Student: A tyrosine on a helix, among aliphatic side chains and next to an arginine, marks this site on bacterial large ribosomal subunit protein uL6.

The target sequence is: MSRIGKKPVVVPKGVTVTIDGSTVTVKGPKGTLTRTFDPRIKISLIEDQIIVERTSEEKEVRALHGTTRALIQNMVTGVSEGFSVTLKIRGVGYRAELKGKDLQMSLGFSHPVVIQSIEGIQFQVPSADTVVVSGIDKQLVTQVAANIRRYRIPDAYKGKGIWYEGEQRPLKPGKAVGKGK

The starting nanobody is: EVQLVESGGGLVKPGGSLRLSCAASGFMFSLFTMAWFRQAPGKEREFVSAITSGGSTHYADSVKGRFTISRDNAKNSLYLQMNSLRAEDTAVYYCAAKFFVVGGPGHPELYLYWGQGTLVTVSS

The predicted pose of the binder on its target:
Amino acid sequence: MSRIGKKPVVVPKGVTVTIDGSTVTVKGPKGTLTRTFDPRIKISLIEDQIIVERTSEEKEVRALHGTTRALIQNMVTGVSEGFSVTLKIRGVGYRAELKGKDLQMSLGFSHPVVIQSIEGIQFQVPSADTVVVSGIDKQLVTQVAANIRRYRIPDAYKGKGIWYEGEQRPLKPGKAVGKGK
Amino acid sequence: EVQLVESGGGLVKPGGSLRLSCAASGFMFSLFTMAWFRQAPGKEREFVSAITSGGSTHYADSVKGRFTISRDNAKNSLYLQMNSLRAEDTAVYYCAAKFFVVGGPGHPELYLYWGQGTLVTVSS
């Protein structure tokens, strides 16, 4: 008895799934995603559930099994609900704004950092200290947010920089004996 | 973790050829502008070539017609074919990645990710 993957992926109302061999297309209210997976993982649609099964017990195939199931879940969630990442900008003189569809940030460099509009990504700047990155492709949303944050990773003493919303990082104390910065 | 690993450097005679490779991991390679920069001893890092996510290529004047940049998105790899090599091409060559940032491909401050470099020596 093979338990059909660890968990089937539930297909919500409004999402249409097409499976052609190892290629999965999901279509929902927010858009369409298509991806081809390793053929050693069998993918099928039964009623409102996507079933992900491994074809062997090899270590590599077991890893592919979990990865494939997770990626399919992300596709279904993305086209139905979408994904977003909120970034918080801390520091005197640091700020963000929209220039049309582009994201412009003042981060203490000699010039502002301007990130061009990216297909499948929406930028929102609800306040000068907050950037929201949204889209249906979780990997793309996450990558874009990580790249933005990388321009100013939070400083260890005052926490100046770009934070993921809700991120917890202990800061080093500025002791008088240590003559920190 | 993002990694860019250059390879293919070595010693070559003037007029010879080398092919540099850069293996990328930890990011969505196909979405980045990829570039080669180089730094000779005692000199500033200089732009060599770039290829955009859409496949458009750019070259420094000093390498036009001799160097060809290419990419293979299926293999997450960047290449630089260097022909008709000259002594002044001797440098450490760096692979770099830029993500959707406004500005020309020759501005190193726009590149978020860098490799450790591979040495190319052109001498008799």

How do they meet?

Tutor: Every structure and outcome here is computed, not measured. Numbering runs sequentially along each chain, making that tyrosine Y151. The binder's CDR3 pairs its backbone with target V114 and Q116 and covers the helix bearing V144, N147, R150 and Y151. In CDR1, M28 rests against target Q139, L140 and Q143.

Student: With that as the baseline, is the first trial, V102I, predicted to strengthen or weaken binding?

Tutor: Neither; predicted binding stays about the same. Both residues hydrogen-bond to the backbone of target V114 and lie against V114 and Q116, so the extra carbon seems merely tolerated.

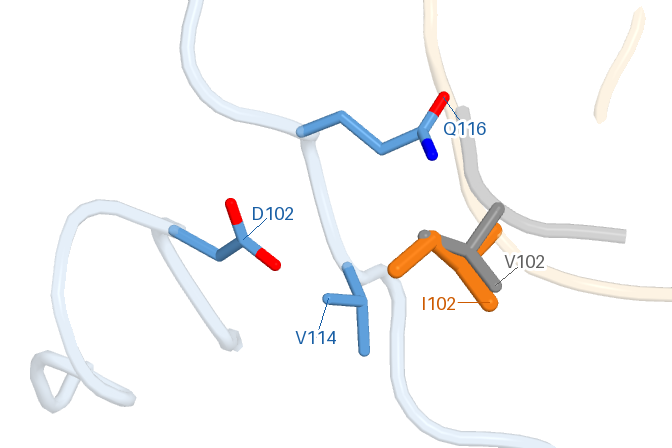
V102I beside target D102, V114 and Q116, with the old side chain gray, the new one orange and target residues blue. These views use one predicted model apiece and draw its polar contacts as dashes; the text goes by what most predictions agree on, which may be fewer bonds.

Student: Does F99S with V102L favour or disfavour binding?

Tutor: The pair disfavours predicted binding, and the variant cannot be placed reliably. Binder F99 covers target I118, V144 and N147, a largely hydrophobic patch that serine probably cannot fill, though V102L may contribute.

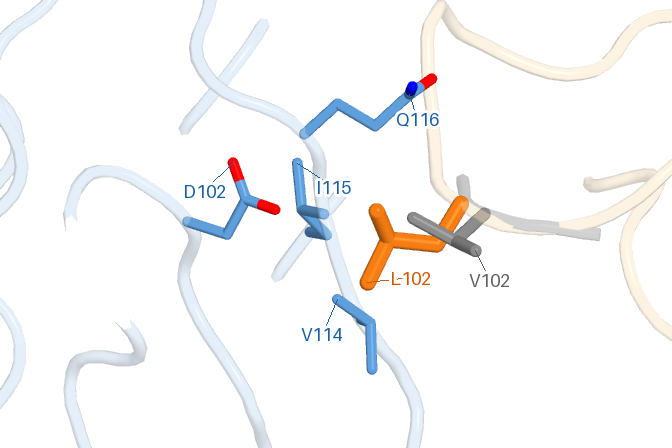
V102L laid onto the earlier pose, near target D102, V114, I115 and Q116.

Student: Should I expect F99N with F100Y to leave binding intact?

Tutor: Expect a change for the worse, with no dependable pose. Asparagine puts a polar amide at that same patch, while tyrosine adds a hydroxyl to a ring touching target I118. Their effects cannot be separated.

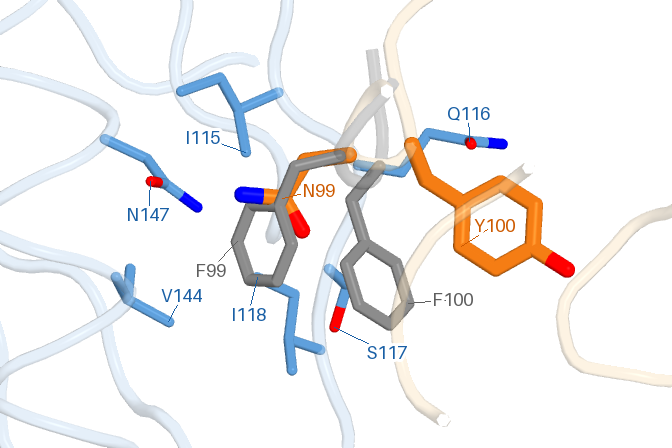
F99N and F100Y laid onto the earlier pose, near target Q116, I118, V144 and N147.

Student: Is Y113F a poorer binder than the baseline?

Tutor: No, it is predicted to be equivalent. This CDR3 ring loses its hydrogen bond to target N147 but still lies against R150, suggesting the hydroxyl is dispensable. The start remains the baseline.

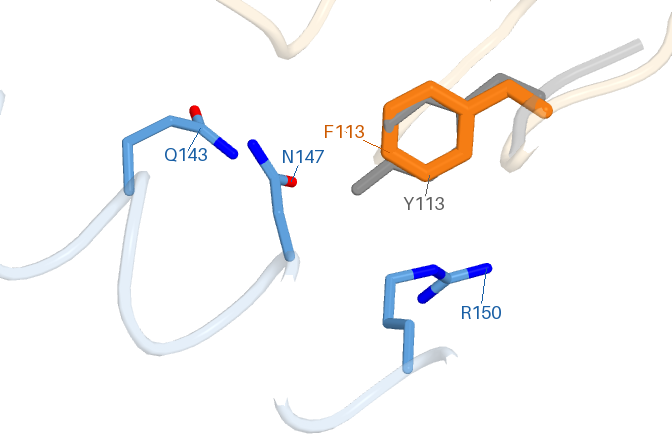
Y113F beside target Q143, N147 and R150.

Student: Is F32I with Y113W worse at binding?

Tutor: No, it is modelled as better, and both substitutions carry forward. Tryptophan gives up the bond to target N147 but offers R150 a broader ring. In CDR1, I32 loses the faint contact F32 makes with target Q143 and N147, while binder L31 gains target L140. Either substitution could be responsible.

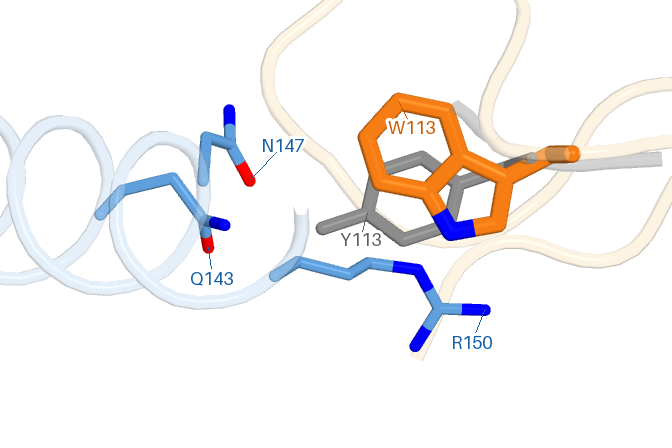
Y113W beside target Q143, N147 and R150.

Student: Does F100I strengthen or weaken binding?

Tutor: It is predicted to strengthen it, and joins the baseline. Isoleucine touches both target Q116 and I118, where phenylalanine now reaches only Q116. The backbone hydrogen bond to Q116 drops out of this model, so the gain may reflect a better hydrophobic fit.

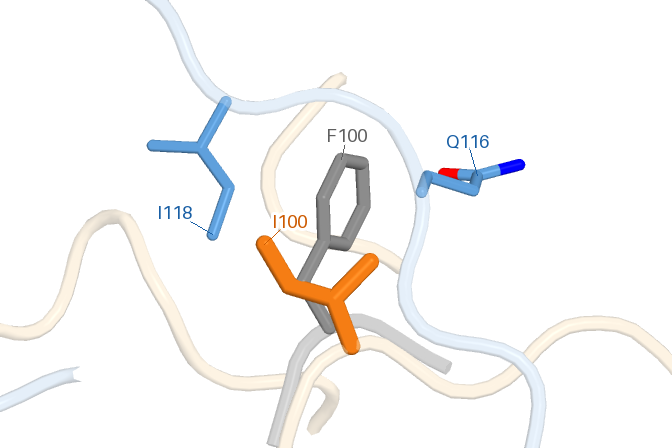
F100I beside target Q116 and I118.

Student: Does W113F favour or disfavour binding?

Tutor: It disfavours computed binding. Both rings meet target R150, but the smaller presumably covers less of the arginine. Binder E109 also loses packing against target S110.

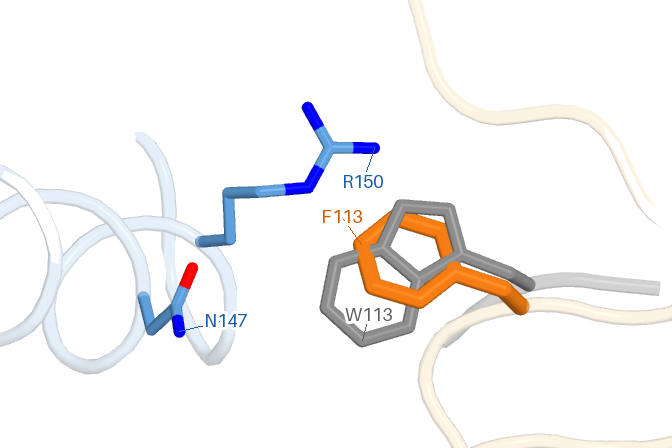
W113F beside target N147 and R150.

Student: Should E109G leave binding intact, or change it?

Tutor: The predicted change is for the worse. Binder E109, in CDR3, leans on target F109 and S110 and hydrogen-bonds to the serine's side chain and backbone. Glycine keeps no steady hold on that loop and may also loosen CDR3.

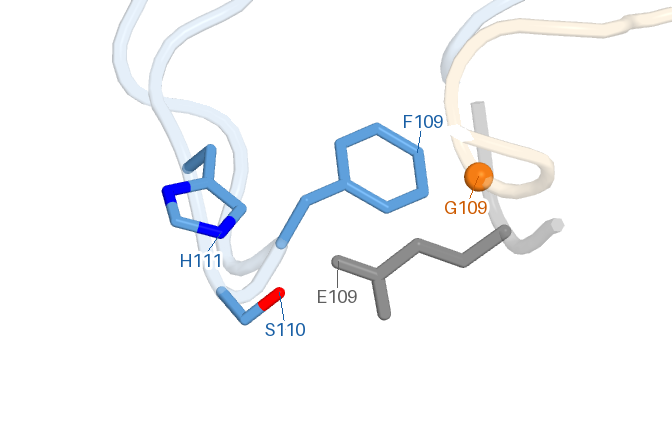
E109G beside target F109, S110 and H111.

Student: Is F99R with E109Y a poorer binder?

Tutor: Yes, far poorer in prediction, with no trustworthy pose. Binder F99 now nestles among target I115, I118, V144, N147 and Y151, where burying a charge is probably costly. The glutamate that bonds to target S110 goes too, so the cause may be shared.

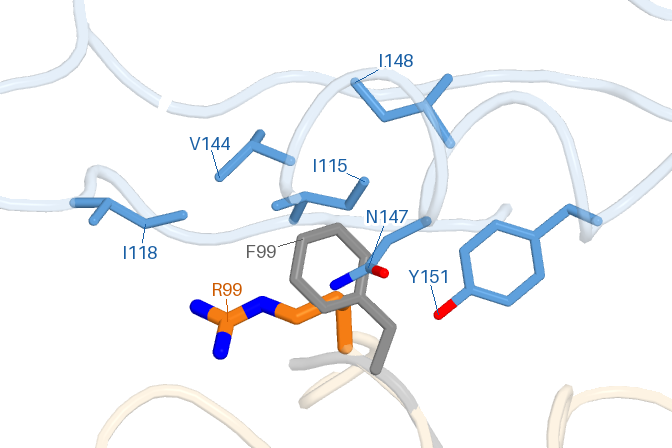
F99R among target I115, I118, V144, N147, I148 and Y151.

Student: Is the trial combining F99V, E109Q and L112I worse than the baseline?

Tutor: Yes, predicted binding is far worse, and the placement is uncertain. Valine shrinks the side chain in the hydrophobic patch, glutamine removes a charge, and isoleucine reshapes a CDR3 residue lying against target R150 and Y151. This trial isolates none of them.

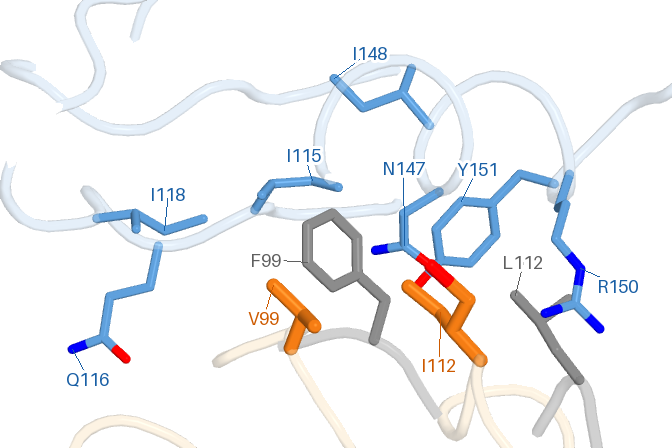
F99V and L112I near target I115, I118, N147, R150 and Y151.

Student: Does V101L with L112R strengthen or weaken binding?

Tutor: It is predicted to weaken it greatly, leaving no reliable pose. Binder V101 fits against target V113 and Y151, where leucine might crowd. An arginine replacing binder L112 could be repelled by target R150.

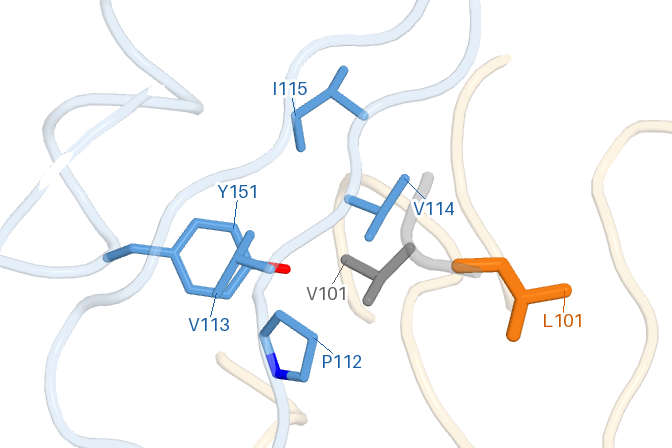
V101L laid onto the earlier pose, near target V113, V114, I115 and Y151.

Student: Does V101Q alone favour or disfavour binding?

Tutor: It disfavours modelled binding. Glutamine loses valine's contacts with target V113 and Y151 and only grazes V114 and I115. A long polar side chain seems ill suited to this nonpolar spot.

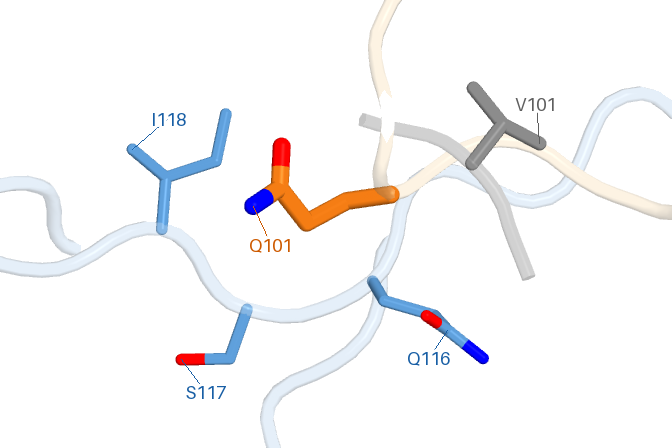
V101Q with the old binder laid onto the new pose, near target Q116, S117 and I118.

Student: Should I expect I32F, V102I and E109V together to change binding?

Tutor: Expect a change for the better; all three enter the baseline. Binder F32 rests on target N147, and I102 keeps valine's contacts. Binder V109 gives up the bonds to target S110 but retains target F109, so nonpolar contact, which glycine lacks, may suffice there. V102I alone is neutral in the starting design, and the credit here stays unassigned.

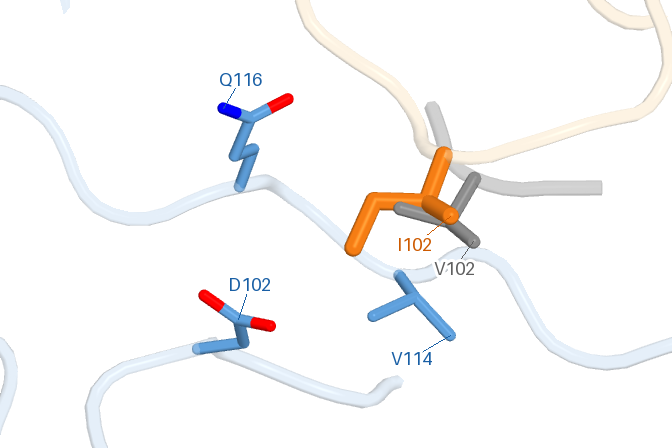
V102I beside target D102, V114 and Q116.

Student: Is F32P with F99M a poorer binder?

Tutor: Yes, a far poorer one by prediction, and the pose shifts. Proline loses target N147 and may distort CDR1, which makes new contacts with target Q143. Methionine keeps most of phenylalanine's partners but misses target I118, and binder I100 lets go of Q116 and I118. Either substitution could drive the shift.

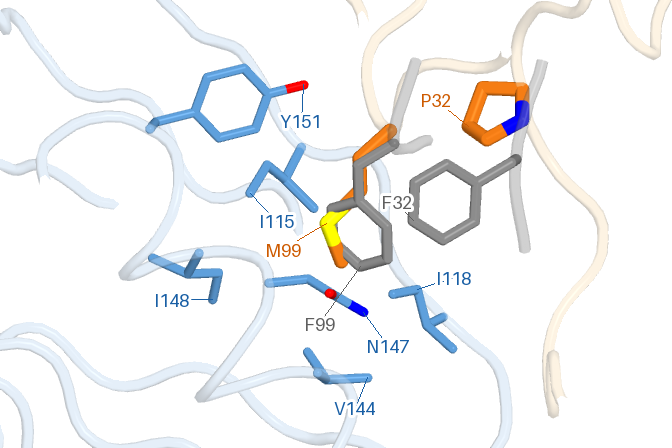
F99M and F32P near target I115, I118, V144, N147 and Y151.

Student: Is L112I by itself worse at binding?

Tutor: Yes, it is computed to be far worse, with no credible pose. Leucine lies against target R150 and Y151. Isoleucine is the same size but branches nearer the backbone, so shape appears to matter beyond hydrophobicity.

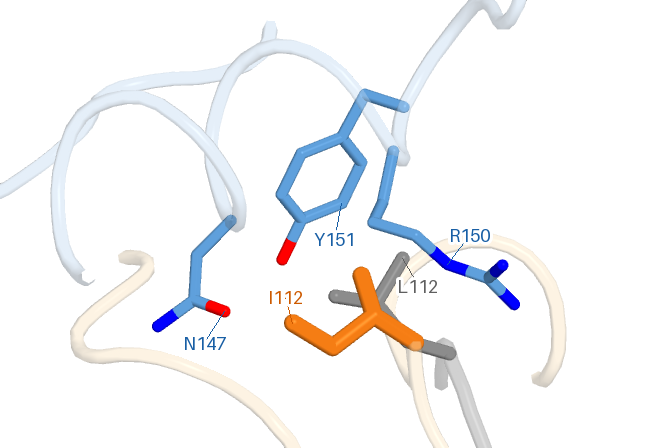
L112I beside target N147, R150 and Y151.

Student: Does H107F with W113F strengthen or weaken binding?

Tutor: The pair is predicted to strengthen it, and both carry forward. In CDR3, H107 only brushes target H111, and F107 only brushes S110 and H111. Binder F113 stays on target R150. W113F alone is unfavourable in an earlier baseline, and the contacts do not explain this gain.

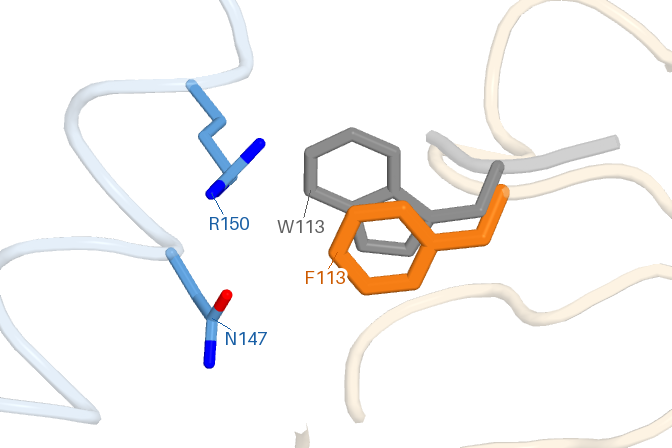
W113F beside target N147 and R150.

Student: Does I100T favour or disfavour binding?

Tutor: It disfavours predicted binding. Both residues bond to the backbone of target Q116 here and touch I118, but threonine trades packing on Q116 for another hydrogen bond. That apparently fails to repay the lost nonpolar surface.

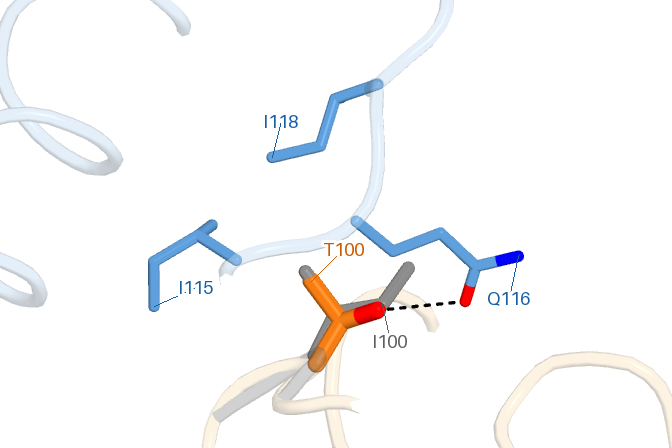
I100T beside target I115, Q116 and I118.

Student: Should F32Y with F113E leave binding intact?

Tutor: Expect it to worsen. Glutamate forms a salt bridge with target R150 in place of the ring contact, but tyrosine scarcely reaches target N147. Binder M28 also loses target Q139 and Q143, while CDR3 contacts rearrange. The salt bridge seems insufficient to offset the combined changes.

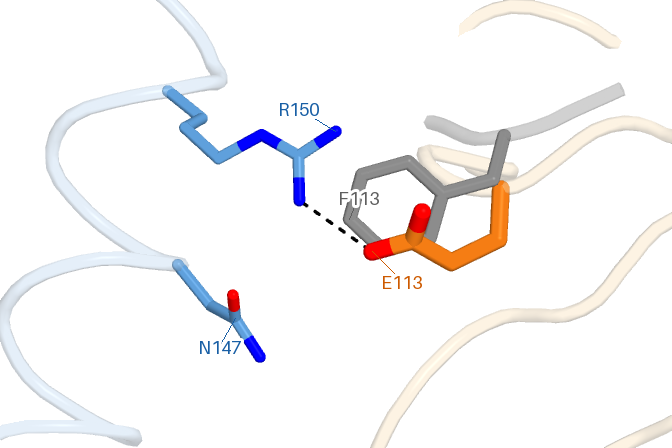
F113E beside target N147 and R150.

Student: Which design comes out best overall?

Tutor: The baseline carrying F100I, V102I, H107F, E109V and Y113F relative to the start. It is predicted to bind far better than the start, with a confidently modelled interface.

Its sequence is: EVQLVESGGGLVKPGGSLRLSCAASGFMFSLFTMAWFRQAPGKEREFVSAITSGGSTHYADSVKGRFTISRDNAKNSLYLQMNSLRAEDTAVYYCAAKFIVIGGPGFPVLYLFWGQGTLVTVSS

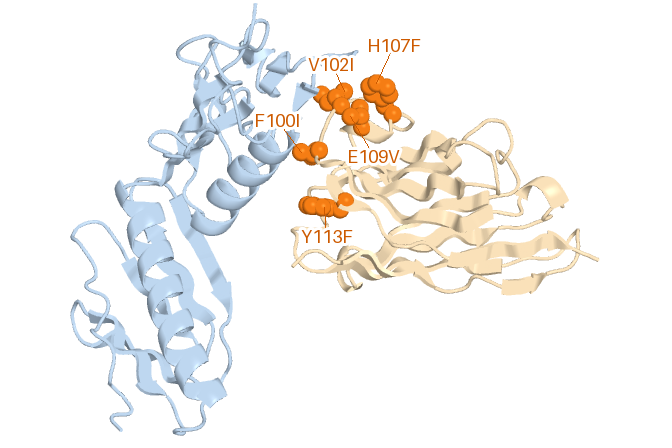
The final complex, with the target pale blue, the binder pale orange and side chains that differ from the start as orange spheres.

Student: What does this target want from a binder?

Tutor: The predictions favour a largely hydrophobic CDR3 whose backbone pairs with target V114 and Q116. At its centre, F99 fills the patch formed by target I115, I118, V144, N147 and Y151; every variant replacing it fares worse, though always alongside other substitutions. Around it, they favour isoleucine at binder position 100, valine at 101, valine or isoleucine at 102, and leucine at 112 against target R150 and Y151.

They also favour an aromatic ring at binder position 113 over target R150, and a side chain at 109 that reaches target F109, with M28 and F32 of CDR1 resting on the helix. They argue against polar residues at binder positions 99 to 101, glycine at 109 and isoleucine at 112, and against assuming that a new hydrogen bond or salt bridge will repay lost packing.